An arginine at the end of a target strand offered both its charged side chain and its backbone to the starting design, a 64-residue minibinder. The target was the IrrE N-terminal-like domain-containing protein from Ammonifex. Nothing was measured experimentally; all structures and binding effects were computational predictions.

Target sequence: MLAERIRACVEGVISIYGLVHPEELAERLGLTVVEVRDSLKAVRGAFICKKGLKLVCIDANLPTLHRHAAVLHECGHYLLHPGENRFFIESRTFLPSGRKELEATLFALFYLVEWNRDLLERLEHNLHRFAKAHGLPLRVAEVAAAALRKSEENRKLPQKIMGGL

Starting binder: SDLSGKYLIMFKNKKGELVDAEIADSKEEAIEIAREYVKKNDVIAEIYKLRELSKNRAEAFRII

Backbone model:
């Protein structure tokens, strides 16, 4: 399953590099975060791997939570979409344009669920509100929520409240 | 380090959307890359100079 593969990637990344600030993860991956001082308009960020450089280009005007998600999205491209002379663009649209964009956005959301747990708790575990706070598409939140519910359903332990009898 | 003297070229379509990017080792190389790309594509090229802020962090500011 697509979501299971992406979650496994996130778990592996955390195991190897630690559960750290999104920009610290980029550094540990050997990436350089580049703040672009001119507006990228409909684009939040881009990943460029060329001439021995691995650049995570981010619109300098993004709100903090949107910046965290954008950095992680580009980390997702680095990890999930290998190749020489890579170039990927993250649009600000509400729907990812194609499978690779969906995968990178799912990577970002699954990482943020682990890293920004305080916000998730303040939003009462409402994944749609959590994704929206990071500027992530609601469709991606729906895919992530379904994957998380399926993982809970696969647990062997009873879910009944013991004291109810 | 590796960012010193480097340039980022961003190619944008008519709507102002980023559609491609390149890296150059000099301003002159960036201009030539941009010129050749614009000949083949219906885009606007923007050239940024990269400035290192700290380890693994930089900024790009537009010069053309």
């Amino acid at each position: 399953m697509l979501a299971e593969r992406i979650r496994a990637c996130v778990e592996g990344v955390i195991s190897i590099y630690g559960l750290v600030h999104p920009e610290e993860l980029a550094e540990r991956l050997g990436l350089t975060v580049v703040e672009v001082r001119d507006s990228l308009k409909a684009v939040r960020g881009a990943f460029i791997c060329k001439k021995g450089l691995k650049l995570v280009c981010i619109d300098a005007n993004l709100p903090t939570l949107h910046r965290h998600a954008a950095v992680l999205h580009e980390c997702g491209h680095y990890l999930l979409h290998p190749g020489e002379n890579r170039f990927f663009i993250e649009s600000r649209t509400f729907l990812p344009s194609g499978r690779k964009e969906l995968e990178a956005t799912l990577f970002a959301l699954f990482y943020l669920v682990e890293w920004n747990r305080d916000l998730l708790e303040r939003l009462e575990h409402n994944l749609h509100r959590f994704a929206k706070a990071h500027g992530l598409p609601l469709r991606v939140a729906e895919v992530a929520a379904a994957a998380l519910r399926k993982s809970e359903e696969n647990r062997k332990l009873p879910q009944k409240i013991m004291g109810g009898l | 380090s590796d960012l010193s003297g480097k340039y980022l070229i961003m190619f944008k379509n008519k709507k102002g959307e980023l559609v491609d990017a390149e890296i150059a080792d000099s301003k002159e190389e960036a201009i030539e890359i941009a010129r050749e790309y614009v000949k083949k594509n219906d885009v606007i090229a923007e050239i940024y100079k990269l400035r290192e802020l700290s380890k693994n962090r930089a900024e790009a500011f537009r010069i053309i």

The binder's fourth strand paired with the target strand along Val33, Glu35 and that arginine, Arg37. Its second strand lay against target Ile48, Lys50 and Lys51.

The first variant, Arg57→Asn + Ala58→Ser, altered the binder's fourth strand. Arg57 had formed salt bridges with target Glu23 and Glu35 near the like-charged Arg67, and Ala58 had made backbone hydrogen bonds with target Val33 and Glu35. The pair was predicted to be tolerated but was not kept. Asn57 found no steady partner, while Ser58 touched target Val34. Relief of repulsion may have offset the lost salt bridges.

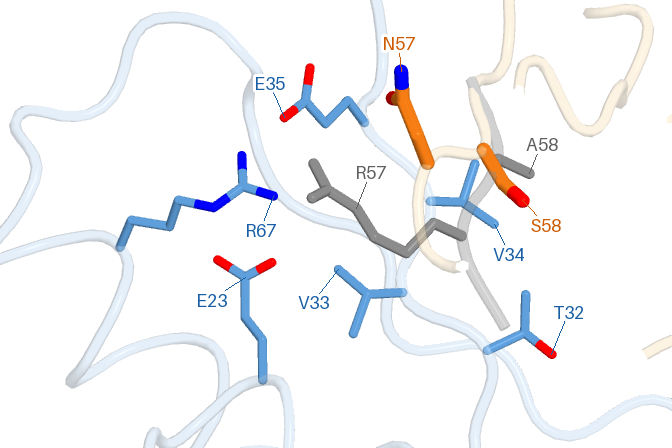
Arg57→Asn + Ala58→Ser near target Glu23, Val34, Glu35 and Arg67, with old side chains gray, new ones orange and target residues blue. The close-ups each come from a single predicted structure, whose polar contacts are dashed; only those that persist from model to model count as bonds in the text.

In Glu46→Arg + Ala58→Asp, the strand-pairing alanine changed along with a third-strand glutamate close to target Asp38. Predicted binding was weaker. Arg46 formed a salt bridge with Asp38, but the binder shifted and position 58 lost its backbone bonds, possibly because aspartate suits strands poorly.

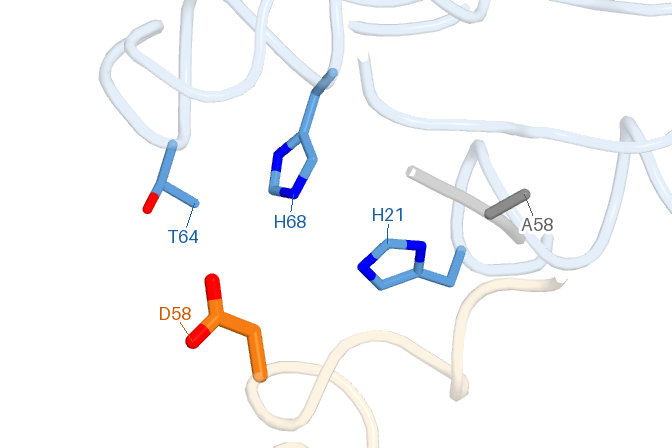
Ala58→Asp near target His21, Thr64 and His68, with the old binder laid onto the new pose.

Glu22→Ser + Glu29→Asp replaced second-strand and helix residues that had formed salt bridges with target Lys50 and Lys51, respectively. Predicted binding stayed about level, and the starting design remained the reference. Both bridges disappeared, suggesting that they had contributed little.

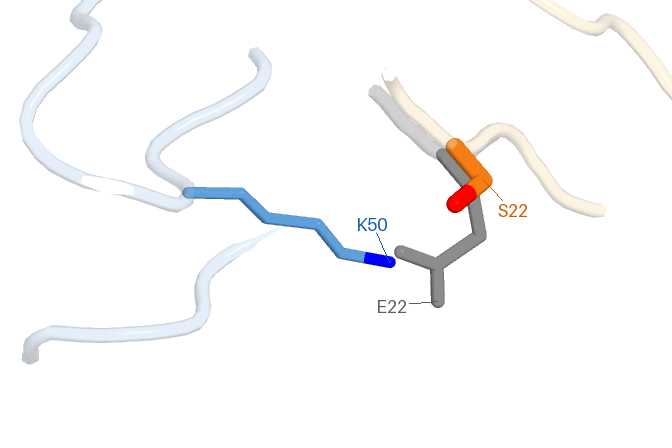
Glu22→Ser beside target Lys50.

Asp20→Leu changed a second-strand residue that only grazed target Lys50 and Phe87. It was predicted to be tolerated and was not retained. The leucine scarcely reached Phe87, so it probably buried little surface.

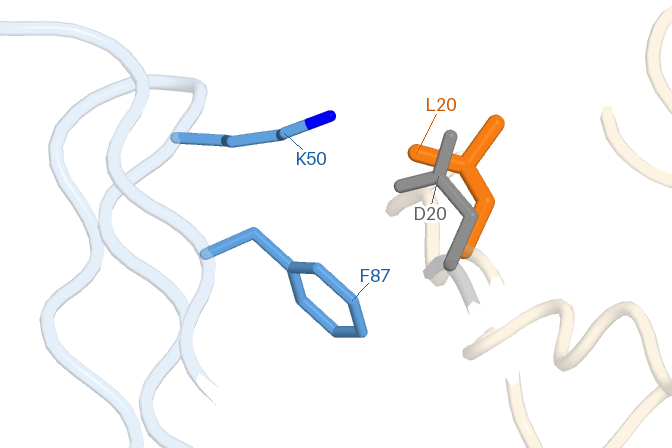
Asp20→Leu near target Lys50 and Phe87.

Further along that strand came Ala21→His + Ile23→Phe. Ala21 had touched target Ile48 and Phe87 and made a backbone hydrogen bond to Lys50; Ile23 had rested against target Ile48, Lys50, Lys51, Leu53 and Leu55. The combination was predicted to be damaging. Most packing survived, but the hydrogen bond vanished, as did binder Asp25's salt bridge to target Lys51. The rings may have been too bulky together.

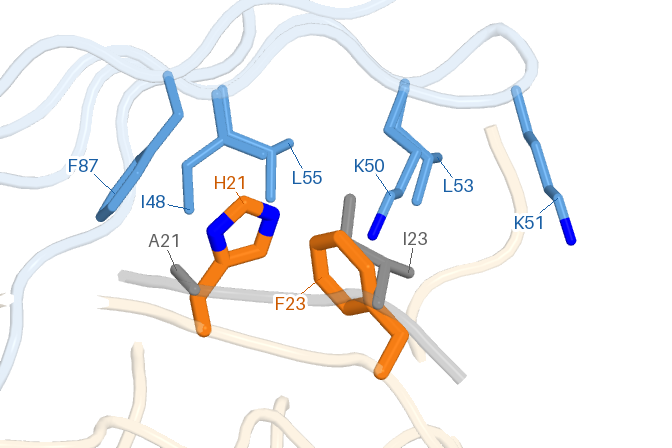
Ala21→His + Ile23→Phe among target Ile48, Lys50, Leu53, Leu55 and Phe87.

Ala58→Ile changed only the alanine paired with target Val33 and Glu35. Predicted binding weakened. Isoleucine contacted target Val34 but lost the Val33 backbone bond, and binder Leu18 left target Val43 and Phe87. A branched side chain perhaps disturbed how the binder sat.

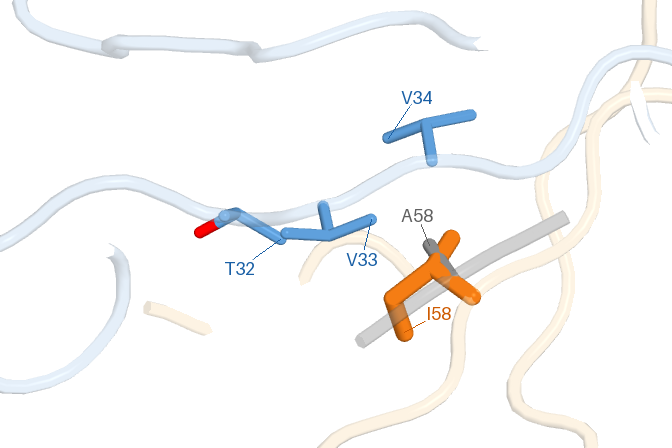
Ala58→Ile beside target Thr32, Val33 and Val34.

Near the binder's amino terminus, Asp2→Trp replaced a loop residue that just brushed target Leu53. Predicted binding was essentially unchanged, and the variant was set aside. Trp2 settled against Leu53 while binder Lys6 lost that contact, plausibly an even trade.

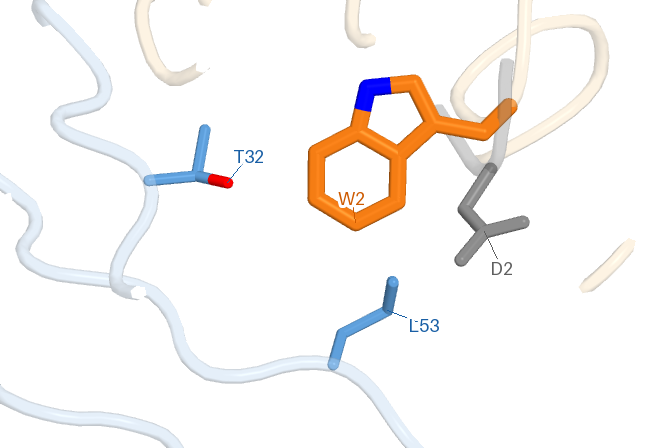
Asp2→Trp near target Thr32 and Leu53.

Asp2→Asn + Leu3→Gln altered the same loop, including a leucine that leaned on target Leu53. These replacements were predicted to be tolerated, though neither was carried forward. Asn2 stayed marginal, and Gln3 switched to packing and hydrogen bonding with target Thr32, which may have compensated.

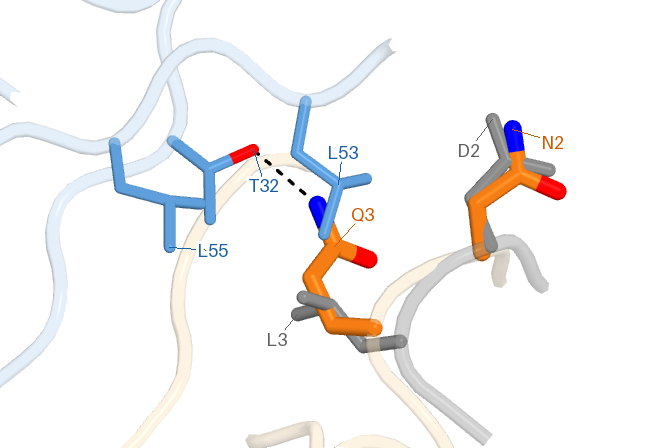
Asp2→Asn + Leu3→Gln near target Thr32, Leu53 and Leu55.

The next variant combined Met10→Lys + Glu46→Arg + Asn56→Val + Phe61→Tyr. Met10 had touched target Leu40, Glu46 lay near target Asp38, and Phe61 skimmed target Arg37. Asn56 had contacted target Glu27 and bonded to the backbones of Leu31 and Val33. The set was predicted to be damaging. Arg46 bridged to Asp38 and Tyr61 met Arg37, but Lys10 lost Leu40 and Val56 lost the Leu31 bond. Charge at a hydrophobic contact was a possible cause, although no replacement was isolated.

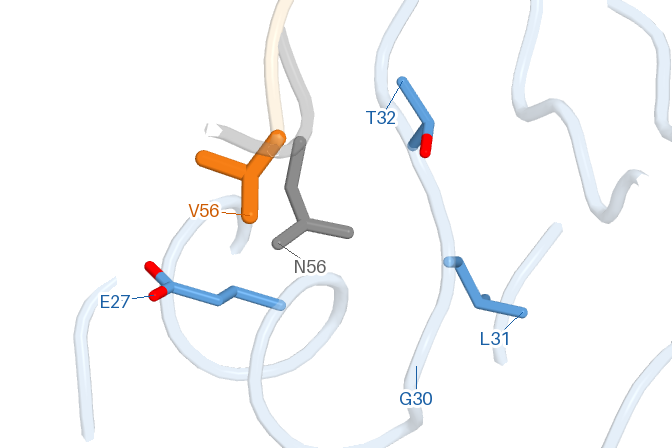
Asn56→Val beside target Glu27, Gly30, Leu31 and Thr32.

Asn56→Phe changed just that loop asparagine, with its contacts to target Glu27, Leu31 and Val33. Predicted binding was stronger, making this the best design so far. Phe56 gave up the Leu31 bond, kept the Val33 pairing and covered target Glu27 and Gly30. The ring's broad surface was apparently worth more than the hydrogen bond.

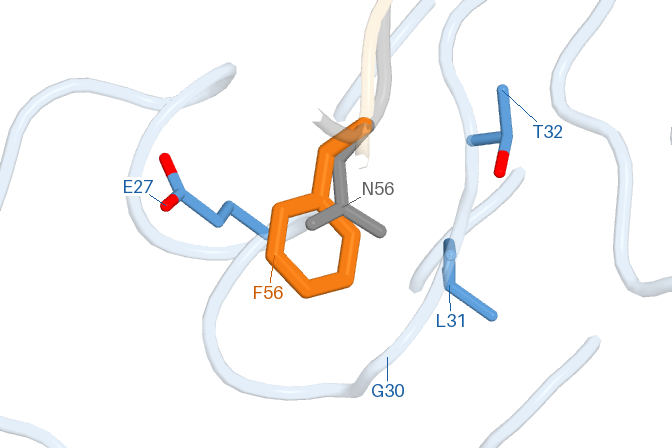
Asn56→Phe beside target Glu27, Gly30, Leu31 and Thr32.

On that background, Ala58→Val replaced the backbone partner of target Val33 and Glu35. It was predicted to be damaging. Valine preserved the pairing and touched target Thr32 and Val34, yet binder Phe56 lost target Gly30 and binder Arg57 lost target Glu23. As with isoleucine, added bulk seemed to cost contacts elsewhere.

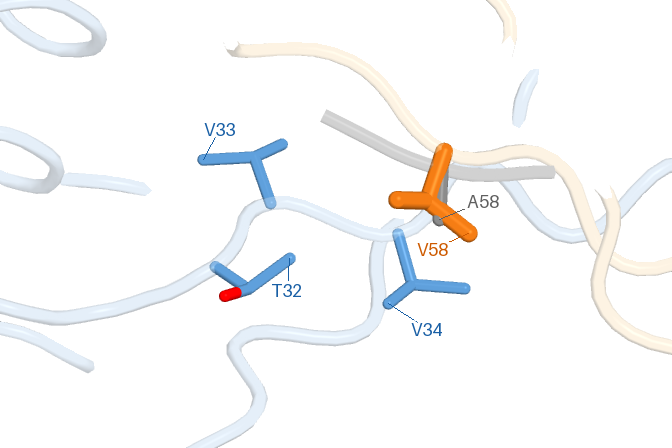
Ala58→Val beside target Thr32, Val33 and Val34.

Lys12→Phe + Tyr48→Phe involved the binder's first and third strands. Lys12 had hydrogen bonded to the backbone of target Ser39, and Tyr48 had lain against target Val36 and Asp38. The pair was predicted to be advantageous and joined Phe56 in the best design so far. Phe12 reached target Lys41 and Val43, and Phe48 met target Val36 and Ser39. Binder Glu46 exchanged its unfavorable proximity to target Asp38 for hydrogen bonds with Ser39 and the Leu40 backbone, while binder Arg62 lost its bridge to Asp38. Together, the less polar side chains probably fitted this target loop better.

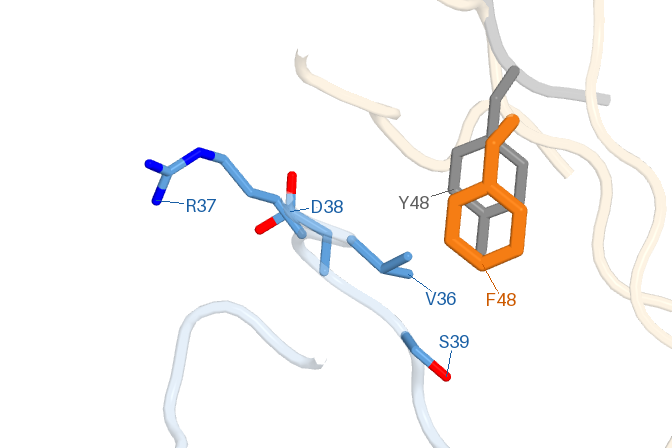
Tyr48→Phe near target Val36, Arg37, Asp38 and Ser39.

Lys6→Glu reversed the charge of a loop residue in faint contact with target Leu53. Predicted binding was weaker than for the best design so far. Glu6 had no lasting target contact, and so small a change did not explain the result.

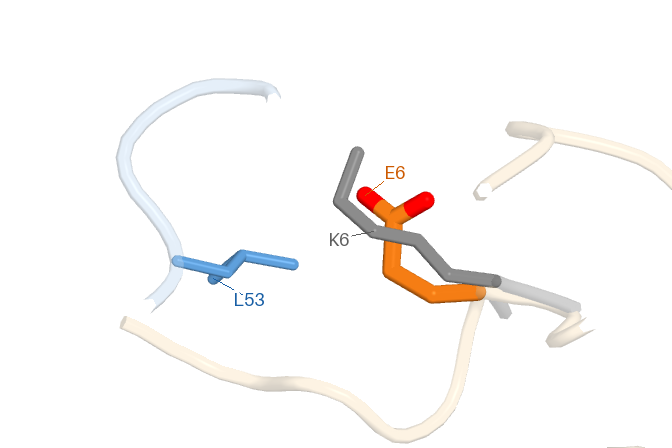
Lys6→Glu near target Leu53.

Leu18→Met + Glu22→Asp + Leu50→Phe + Phe61→Thr followed. Loop residue Leu18 and third-strand Leu50 had hardly reached target Ala46 and Val34, respectively; Glu22 had bridged to target Lys50, and Phe61 had rested on target Arg37. Predicted binding strengthened, and all four were kept. Met18 contacted target Ala46 and Phe87, Phe50 met target Val34 and Leu55, Asp22 bridged to target Lys51, and Thr61 stayed on Arg37. Fuller hydrophobic packing was a likely reason, but individual contributions could not be separated.

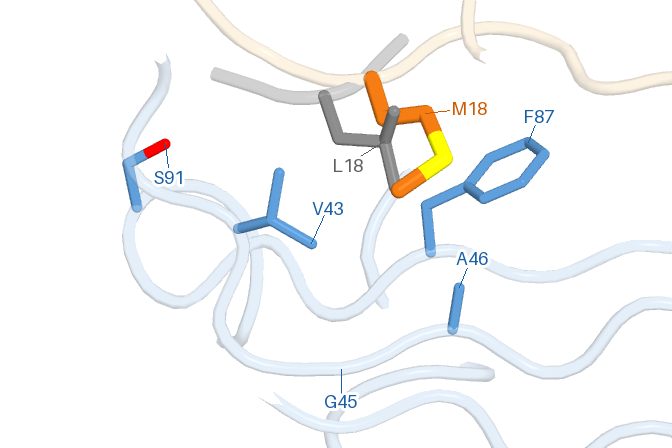
Leu18→Met among target Val43, Ala46, Phe87 and Ser91.

Ala60→His changed the fourth-strand residue whose backbone bonded with target Glu35 and Arg37. It was predicted to be severely damaging. His60 lost those bonds and touched target Asp38, the binder shifted, and binder Phe56 and Ala58 came unpaired from target Val33. The ring probably could not fit in the alanine's space.

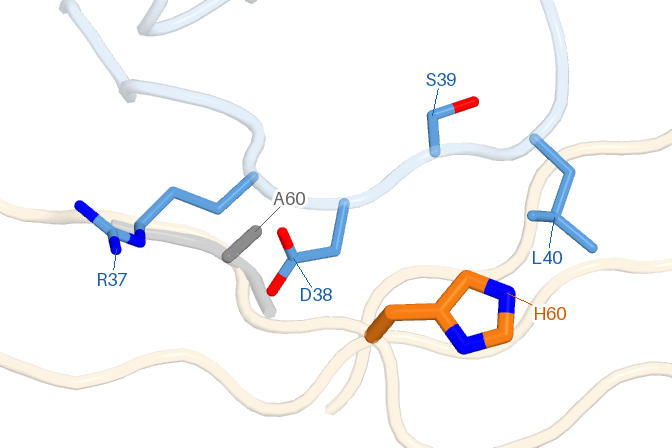
Ala60→His near target Arg37, Asp38, Ser39 and Leu40, with the old binder laid onto the new pose.

Phe50→Arg + Ala60→Trp replaced the same strand-pairing alanine and the ring lying against target Val34 and Leu55. Predicted binding was far weaker. Trp60 kept its backbone bonds and touched target Val34 and Val36, but Arg50 had no stable partner, the binder moved, and its Phe56 lost target Glu27 and Val33. Crowding at 60, lost packing at 50, or both could have been responsible.

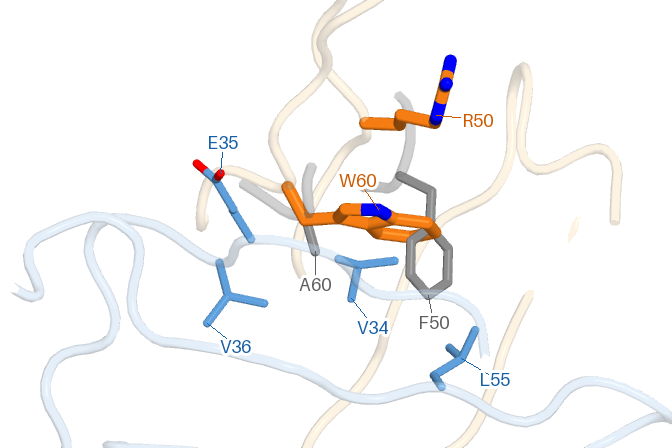
Phe50→Arg + Ala60→Trp near target Val34, Glu35, Val36 and Leu55.

The best design overall carried Lys12→Phe + Leu18→Met + Glu22→Asp + Tyr48→Phe + Leu50→Phe + Asn56→Phe + Phe61→Thr. Its interface was modelled with confidence, and its predicted binding was far stronger than that of the starting design.

Final binder: SDLSGKYLIMFFNKKGEMVDADIADSKEEAIEIAREYVKKNDVIAEIFKFRELSKFRAEATRII

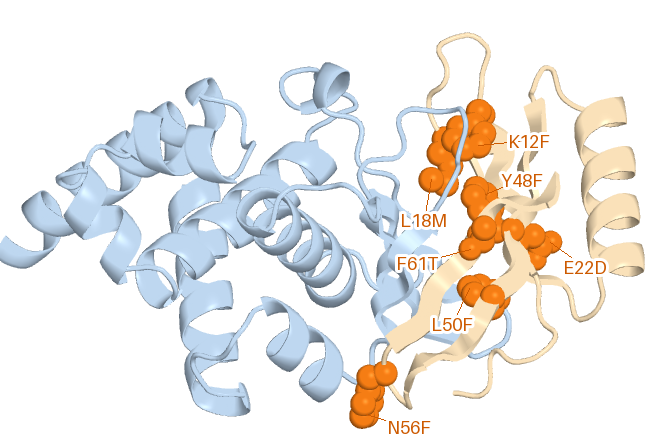
The final complex, with the target pale blue, the binder pale orange and side chains that differ from the start as orange spheres.

The predictions favored a binder that paired its backbone with target Val33, Glu35 and Arg37 through positions 56, 58, 60 and 62, with small side chains at 58 and 60. Around that pairing they favored hydrophobic packing, most clearly phenylalanine at 56 against target Glu27. Supported only in combination were Phe12 and Phe48 along the target stretch from Val36 to Val43, Phe50 on target Val34 and Leu55, and Met18 on target Ala46 and Phe87. The replacements tried at binder positions 2, 3, 20 and 29 made little predicted difference. The predictions argued against bulk at 58 or 60 and glutamate at 6. Less certainly, because other replacements accompanied them, they also disfavored aspartate at 58, rings at 21 and 23 together, and positive charge at 10, 46 or 50.